The target was the LexA repressor DNA-binding domain-containing protein from Candidatus Saccharibacteria.

Target sequence: MEKDARASRKQRELLLFIDGFIKGNGYGPSYREVMRALGYKSVSTVASHIDGLIIKGYLKKRDHSARSIEVVSLDSSEPSKSKHLQWLASEIEGRPEGEDRSLLERAHAILETGSKQS

Starting antibody Fv, with heavy (HC) and light (LC) chains each numbered sequentially: VH: EVQLVQSGAEVKKPGSSVKVSCKASGGTFIDYAISWVRQAPGQGLEWMGGIELMLLTTNYAQKFQGRVTITADESTSTAYMELSSLRSEDTAVYYCARLIRWRGGIRIDSWGQGTLVTVSS VL: NFMLTQPHSVSESPGKTVTISCTRSSGSISRYSLYWYQQRPGSAPTTVIYRGTNRPSGVPDRFSGSIDSSSNSASLTISGLKTEDEADYYCQSIDRSLFYQVFGGGTKLTVL

Modelled complex:
């Protein structure tokens, strides 16, 4: 209980920093930026805490980059999904009519209706 | 393991306010999101709003915006819902519920026992 | 803004199977998490299905959930119906965290 509450307060501090950083910059902080800002002794400790927040469902990553960290926020629609769909719509719009465009349009429709694995 | 115990029934006059408490035991309170749902007699479940302690955020259903305030006290592991400017149609059982977050989604995993609020002249 | 529509009531005999539908008015039902709750008279609701098809521990396997994307609906199926299953049943969608928690209107199940 006491250790769990302390760990959860530490995770809140990290989460609120990440959220503020993203709101100010439009992208996630690097692990080194987190380490310096919050006084962690190593990048691996930062990574461990971020993994914990991902498991708890407060963070997700679009790819392996720290810059792709996104907060799963109560105040936003699925922004990572929206970014990916916007990118895909852009790719489709730039292609001539044909089989490839049709395939991408079907993929976009599937992803837009998008069941999320729960 | 997580239990939610709500405050007792209340009788209120129109125009007044009510504040219902929801005390959590078990688990780590800061990790919780608490949702408030009401049910008028003979009616269905209606979501009012919620609070997420990890992000320090609250959200309210549009219908209740401006009349409902949801707060929490971490030192007592207690969430509160206050509904103001009460009317007779606010007579209902008010439930708190714990939402858990995990990588694959969000779900309610625990309900409080409910608090009857009766608004009568 | 969307609604979840359920039949007002259903009835069936002990031992039989009943299916309760939940149809979403706009947006894909499979895009968001879908839940089912049982509420017996005088009691708080309890979860019987989460994320469309999953049963919490302690819920009998005769309760099952399904999603039909073509009709934009979810279903709760109760087989081997027992008198203790007589209750109100609600579906719920949670669209974005806490902002868009929508309950269906509820279905009263009578076991005759």
């Amino acid at each position: 209980m006491e250790k769990d509450a302390r760990a959860s307060r530490k995770q809140r501090e990290l989460l609120l920093f990440i959220d503020g950083f993203i709101k100010g910059n439009g992208y996630g902080p690097s692990y080194r930026e987190v380490m310096r800002a919050l006084g962690y002794k190593s990048v691996s400790t930062v990574a461990s805490h971020i993994d914990g927040l991902i498991i708890k469902g407060y963070l997700k990553k679009r790819d392996h980059s720290a810059r792709s960290i996104e907060v799963v926020s109560l105040d936003s629609s699925e922004p990572s999904k929206s970014k990916h769909l916007q990118w895909l719509a852009s790719e489709i719009e730039g292609r001539p009519e044909g089989e490839d465009r049709s395939l991408l349009e079907r993929a976009h429709a599937i992803l837009e209706t998008g069941s999320k694995q729960s | 393991e997580v239990q939610l115990v709500q405050s007792g029934a209340e009788v209120k006059k129109p125009g007044s306010s009510v504040k219902v408490s929801c005390k959590a035991s078990g688990g780590t309170f800061i990790d919780y999101a608490i949702s408030w749902v009401r049910q008028a007699p003979g009616q269905g479940l209606e979501w009012m709003g919620g609070i997420e302690l990890m992000l320090l955020t609250t959200n309210y259903a549009q219908k209740f915006q401006g009349r409902v305030t949801i707060t929490a006290d971490e030192s007592t592991s207690t969430a509160y819902m206050e509904l103001s400017s009460l009317r007779s149609e606010d007579t209902a059982v008010y439930y708190c519920a714990r939402l858990i977050r995990w990588r694959g989604g969000i779900r309610i995993d625990s309900w409080g026992q409910g608090t009857l609020v009766t608004v009568s002249s | 803004n969307f609604m979840l529509t359920q039949p007002h009531s259903v009835s069936e005999s002990p031992g039989k199977t009943v299916t309760i539908s939940c149809t979403r008015s706009s947006g894909s039902i499979s895009r968001y998490s879908l839940y089912w709750y049982q509420q017996r008279p005088g009691s708080a609701p309890t979860t019987v299905i989460y994320r469309g098809t999953n049963r919490p521990s302690g819920v009998p396997d005769r309760f099952s959930g399904s999603i039909d994307s073509s009709s934009n609906s979810a279903s709760l199926t109760i087989s081997g119906l027992k008198t203790e299953d007589e209750a109100d049943y609600y579906c719920q969608s949670i669209d974005r965290s806490l902002f868009y928690q929508v309950f269906g209107g509820g279905t009263k199940l009578t076991v005759l």

All structures and binding changes described here were computed by a predictive model, not measured.

## Mutant 1: HC R103G and I106P

Together, the CDR-H3 edits HC R103G and I106P were predicted to improve binding. HC Arg103 had rested against target Ile54 and made a backbone hydrogen bond to target Ile55; glycine kept neither contact. In a shifted pose, however, HC Pro106 met target Leu74, where isoleucine had found no steady partner, and HC Leu99 joined it. This hydrophobic cluster may have outweighed the losses, though neither edit was tested alone. The mutant became the reference, the design on which further edits were made.

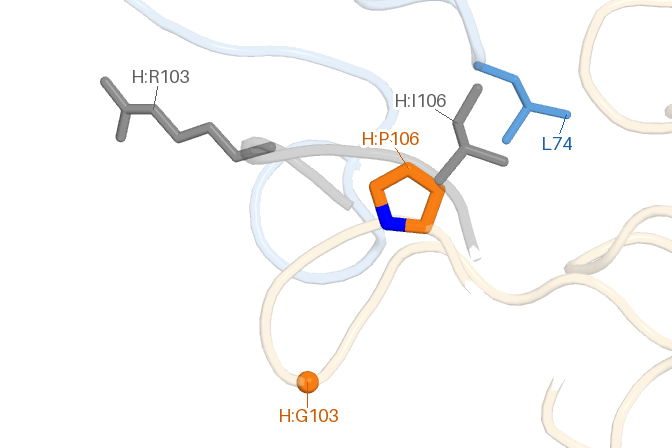
HC R103G and I106P near target Leu74, with old side chains gray, new ones orange and target residues blue. Each close-up shows one of several predicted models, with close polar atoms joined by dashes; only those that persist from model to model count as bonds in the text.

## Mutant 2: HC P106L

With HC P106L, the antibody was predicted to bind worse, so proline stayed. Leucine still reached target Leu74, and HC Trp102 picked up target Glu105. But the pose moved, separating HC Leu99 from target Leu74 and breaking the backbone hydrogen bond from HC Asp31 to target Tyr58. Proline's ring may have held the loop in a shape that leucine could not maintain.

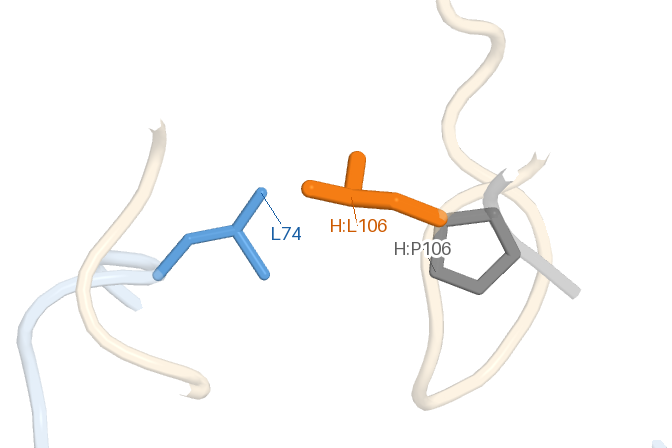
HC P106L beside target Leu74.

## Mutant 3: HC L99I and LC R31K

Pairing HC L99I in CDR-H3 with LC R31K in CDR-L1 weakened predicted binding, and both were dropped. Isoleucine lost leucine's contact with target Leu74, and lysine lost arginine's salt bridge to target Glu112. As the binder shifted, HC Trp102 reached target Lys56, but HC Leu56 left target Leu16. Preserving hydrophobicity and charge was apparently insufficient when side-chain shapes changed.

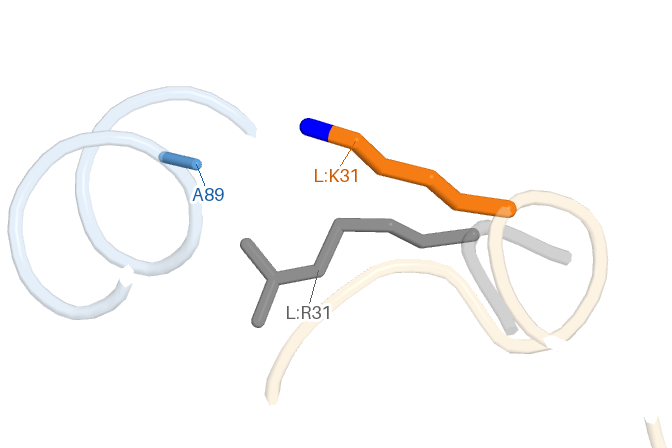
LC R31K, shown with target Ala89.

## Mutant 4: HC L53Y and LC S97L

The mutant carrying HC L53Y in CDR-H2 and LC S97L in CDR-L3 was predicted to bind far worse and was discarded. HC Leu53 had hydrogen-bonded to target Arg12 through its backbone, while LC Ser97 had no stable contact. The mutant could not be placed reliably on the target, and these earlier contacts did not explain why.

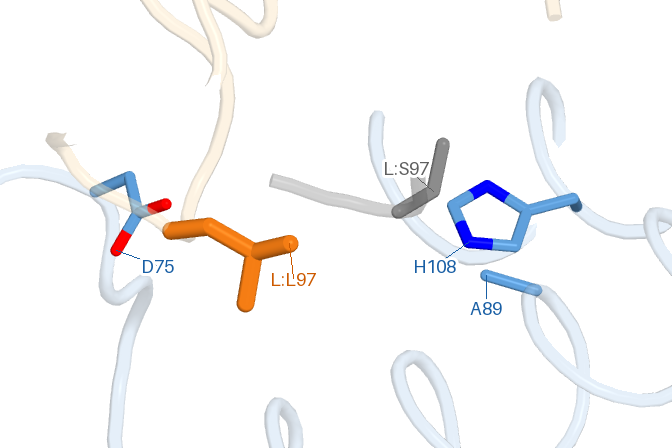
LC S97L on the earlier pose, with target Asp75, Ala89 and His108.

## Mutant 5: LC L98Q

LC L98Q in CDR-L3 left predicted binding about the same. Although the pose moved, neither leucine nor glutamine engaged the target steadily, which probably explains the tolerance for a polar side chain. The reference was unchanged.

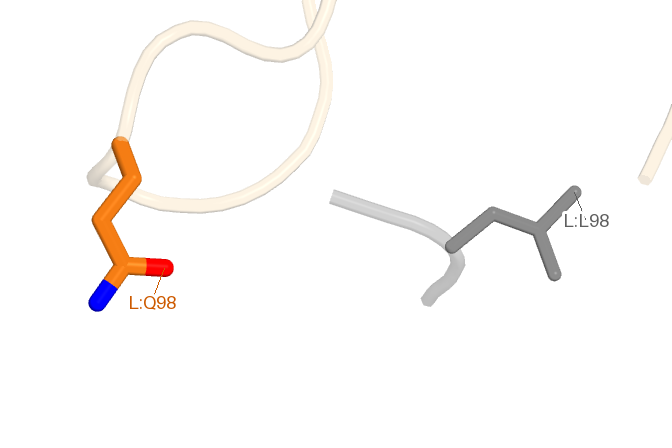
LC L98Q, with no target residue near enough to draw.

## Mutant 6: HC R101S

Predicted binding fell sharply with HC R101S in CDR-H3. The arginine had hydrogen-bonded to the backbone of target Gly57 and Val72 while lying against target Tyr58, Ser73 and Leu74. Serine was presumably too short to span this surface, and no dependable complex emerged. Arginine was retained.

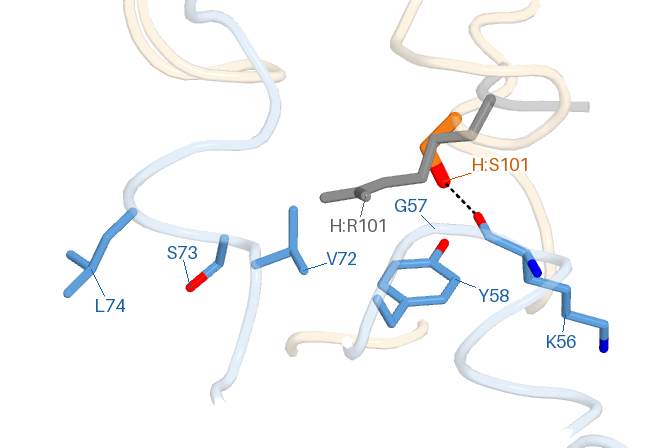
HC R101S among target Gly57, Tyr58, Val72 and Leu74.

## Mutant 7: HC D31T and LC S28Y

With HC D31T in CDR-H1 and LC S28Y in CDR-L1, the antibody was predicted to bind far worse, and the reference stood. HC Asp31 had formed a salt bridge with target Lys56, a hydrogen bond to target Ser8 and a backbone hydrogen bond to target Tyr58. LC Ser28 had no regular partner. Losing the negative charge was a plausible cause, but the mutant's pose was uncertain and the added tyrosine could have contributed.

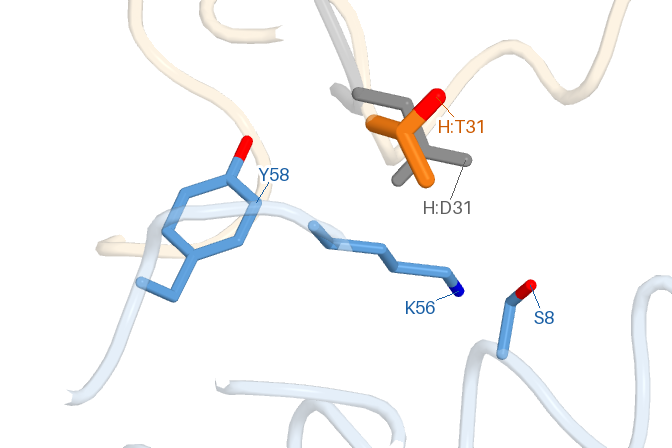
HC D31T with target Ser8, Lys56 and Tyr58.

## Mutant 8: LC F99D

The CDR-L3 mutant LC F99D was predicted to bind better and became the reference. Phenylalanine had only grazed target Asp75, and aspartate made no lasting contact, so the benefit appeared indirect. In the adjusted pose, LC Ser33 hydrogen-bonded to the backbone of target Ser76, LC Arg51 met target Glu78, and HC Trp102 lay against target Lys56. Removing the bulky ring may have let the LC settle along the target loop carrying Ser76 and Glu78.

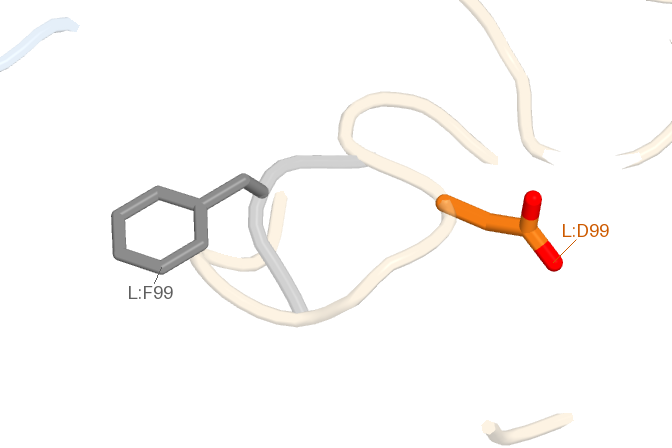
LC F99D, with no target residue within drawing range.

## Mutant 9: LC R96K

LC R96K, also in CDR-L3, made little difference to predicted binding and was not carried forward. Lysine still leaned on target Asp75, though without the backbone hydrogen bond seen with arginine. A new backbone hydrogen bond from LC Arg31 to target Ser77 may have compensated.

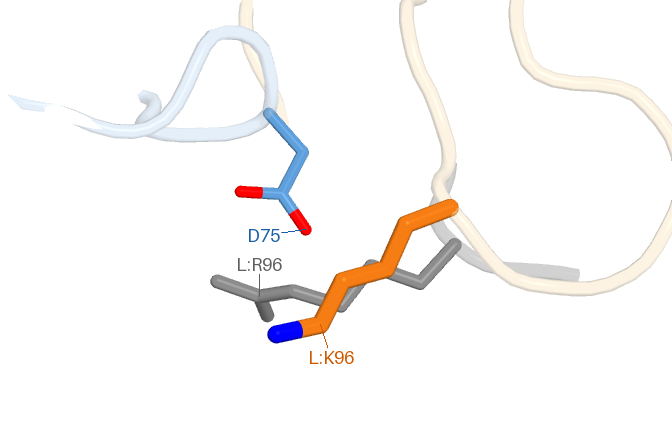
LC R96K beside target Asp75.

## Mutant 10: HC R101A and LC Y32H

Combining HC R101A with the CDR-L1 edit LC Y32H gave a mutant predicted to bind far worse, and neither edit was kept. Alanine could not supply arginine's hydrogen bonds to the target backbone, and histidine replaced a tyrosine that had rested on target Asp75. No reliable pose was found. The result resembled that of HC R101S, although the LC edit's share could not be separated.

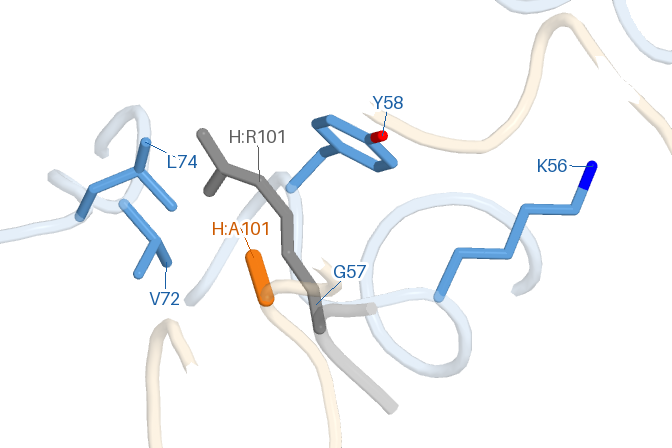
HC R101A on the earlier pose, near target Gly57, Tyr58, Val72 and Leu74.

## Mutant 11: HC M54S

HC M54S in CDR-H2 caused a large loss of predicted binding. Methionine had nestled between target Tyr58 and the helical target residues Gln11, Arg12 and Leu15. Small, polar serine probably left that space unfilled, though the complex could not be modelled with confidence. The reference kept methionine.

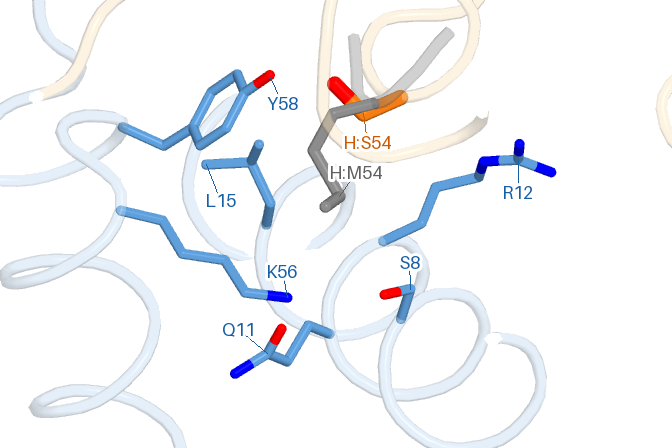
HC M54S on the earlier pose, among target Gln11, Arg12, Leu15 and Tyr58.

## Mutant 12: HC L53E

With HC L53E in CDR-H2, the antibody was predicted to bind better, making it the new reference. Glutamate preserved the backbone hydrogen bond to target Arg12 and added a salt bridge to it. Elsewhere, HC Met54 gained contact with the target's own Leu53, while HC Thr28 parted from target Asp4. The improvement most likely came from placing a negative charge beside this arginine-bearing helix.

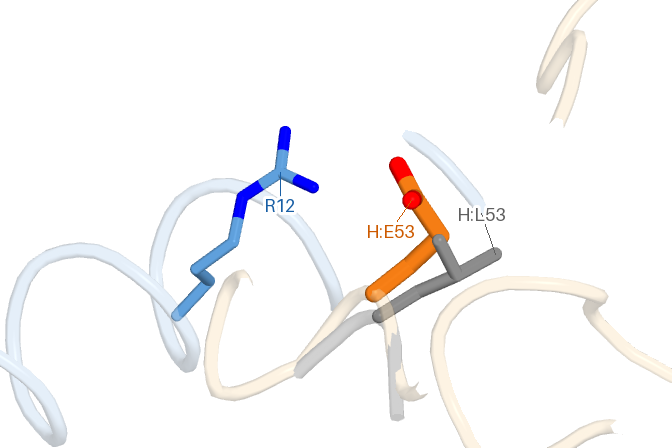
HC L53E beside target Arg12.

## Mutant 13: HC E52I and LC R96M

HC E52I in CDR-H2 and LC R96M in CDR-L3 together made predicted binding much worse and were set aside. HC Glu52 had hydrogen-bonded to target Tyr58, which an isoleucine side chain cannot do. LC Arg96 had placed a positive charge near target Asp75, a feature preserved by the tolerated lysine but absent in methionine. Either loss could have mattered, and there was no trustworthy pose to distinguish them.

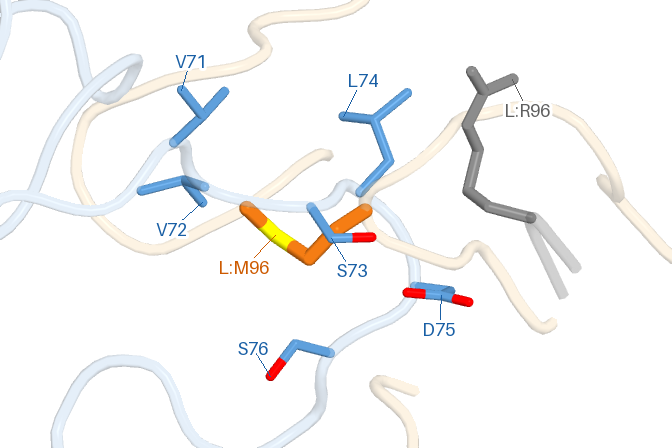
LC R96M on the earlier pose, along target Val71 to Ser76.

## Mutant 14: HC M54F

The HC M54F mutant was predicted to bind far worse, leaving the reference in place. Phenylalanine kept most of methionine's neighbours and reached target Ser8 and Lys56, but lost target Leu15. The pose also shifted: HC Ile30 left target Ser8 and Arg9, and HC Asp31 lost its hydrogen bond to target Ser8. Despite new contacts at target Val72 and Asp75, the rigid ring seemed to fit only at the expense of CDR-H1.

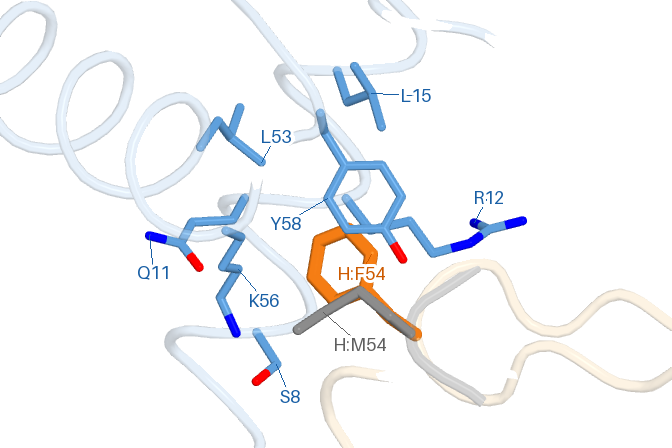
HC M54F among target Ser8, Gln11, Arg12, Leu15, Leu53, Lys56 and Tyr58.

## Mutant 15: HC L55T

Predicted binding dropped steeply with HC L55T in CDR-H2, and leucine was retained. It had lain against target Leu15 and Tyr58, a hydrophobic patch that the shorter, more polar threonine probably could not cover. The mutant's placement remained unresolved.

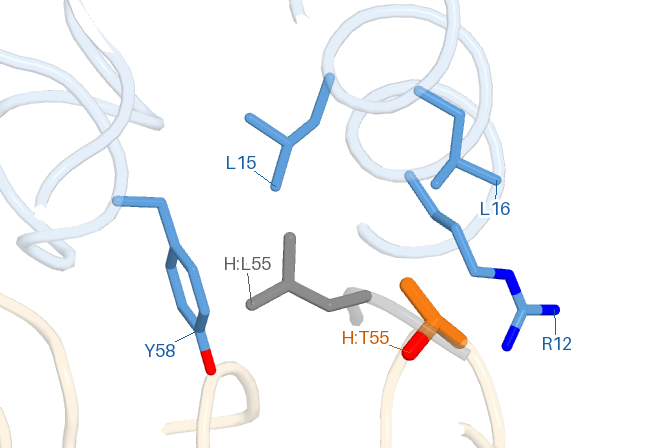
HC L55T on the earlier pose, near target Arg12, Leu15, Leu16 and Tyr58.

## The resulting design and the target's preferences

Mutant 12 was the best design, predicted to bind far better than the starting antibody, with a confidently modelled interface. It carried HC L53E, R103G and I106P, together with LC F99D.

Final sequence: VH: EVQLVQSGAEVKKPGSSVKVSCKASGGTFIDYAISWVRQAPGQGLEWMGGIEEMLLTTNYAQKFQGRVTITADESTSTAYMELSSLRSEDTAVYYCARLIRWGGGPRIDSWGQGTLVTVSS VL: NFMLTQPHSVSESPGKTVTISCTRSSGSISRYSLYWYQQRPGSAPTTVIYRGTNRPSGVPDRFSGSIDSSSNSASLTISGLKTEDEADYYCQSIDRSLDYQVFGGGTKLTVL

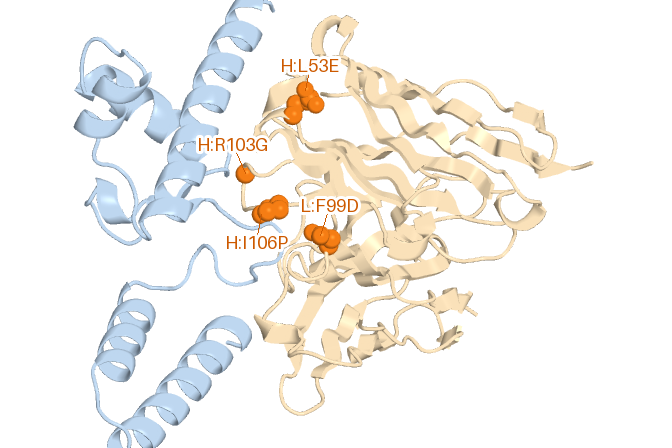
The final complex, with the target pale blue, the binder pale orange and side chains that differ from the start as orange spheres.

The predictions favored a closely fitted hydrophobic centre bordered by acidic residues. Flexible HC Met54 and aliphatic HC Leu55 covered target Leu15 and Tyr58. Around them, HC Glu53 and framework HC Glu74 paired with target Arg12, HC Asp31 paired with target Lys56, and HC Glu52 hydrogen-bonded to target Tyr58. Among these acids, only HC Glu53 was supported by an isolated edit.

Along the target's loops, the predictions favored the long hydrogen-bond donor HC Arg101, with HC Leu99 and rigid HC Pro106 against target Leu74. Aspartate was preferred to phenylalanine at LC position 99, apparently by letting the LC engage the neighbouring target loop. LC position 96 accepted either arginine or lysine, and LC position 98 tolerated glutamine.

The predictions argued most clearly against shortening HC Arg101, putting small polar residues at HC positions 54 or 55, or replacing HC Met54 with an aromatic ring, and less strongly against exchanging HC Pro106 for leucine.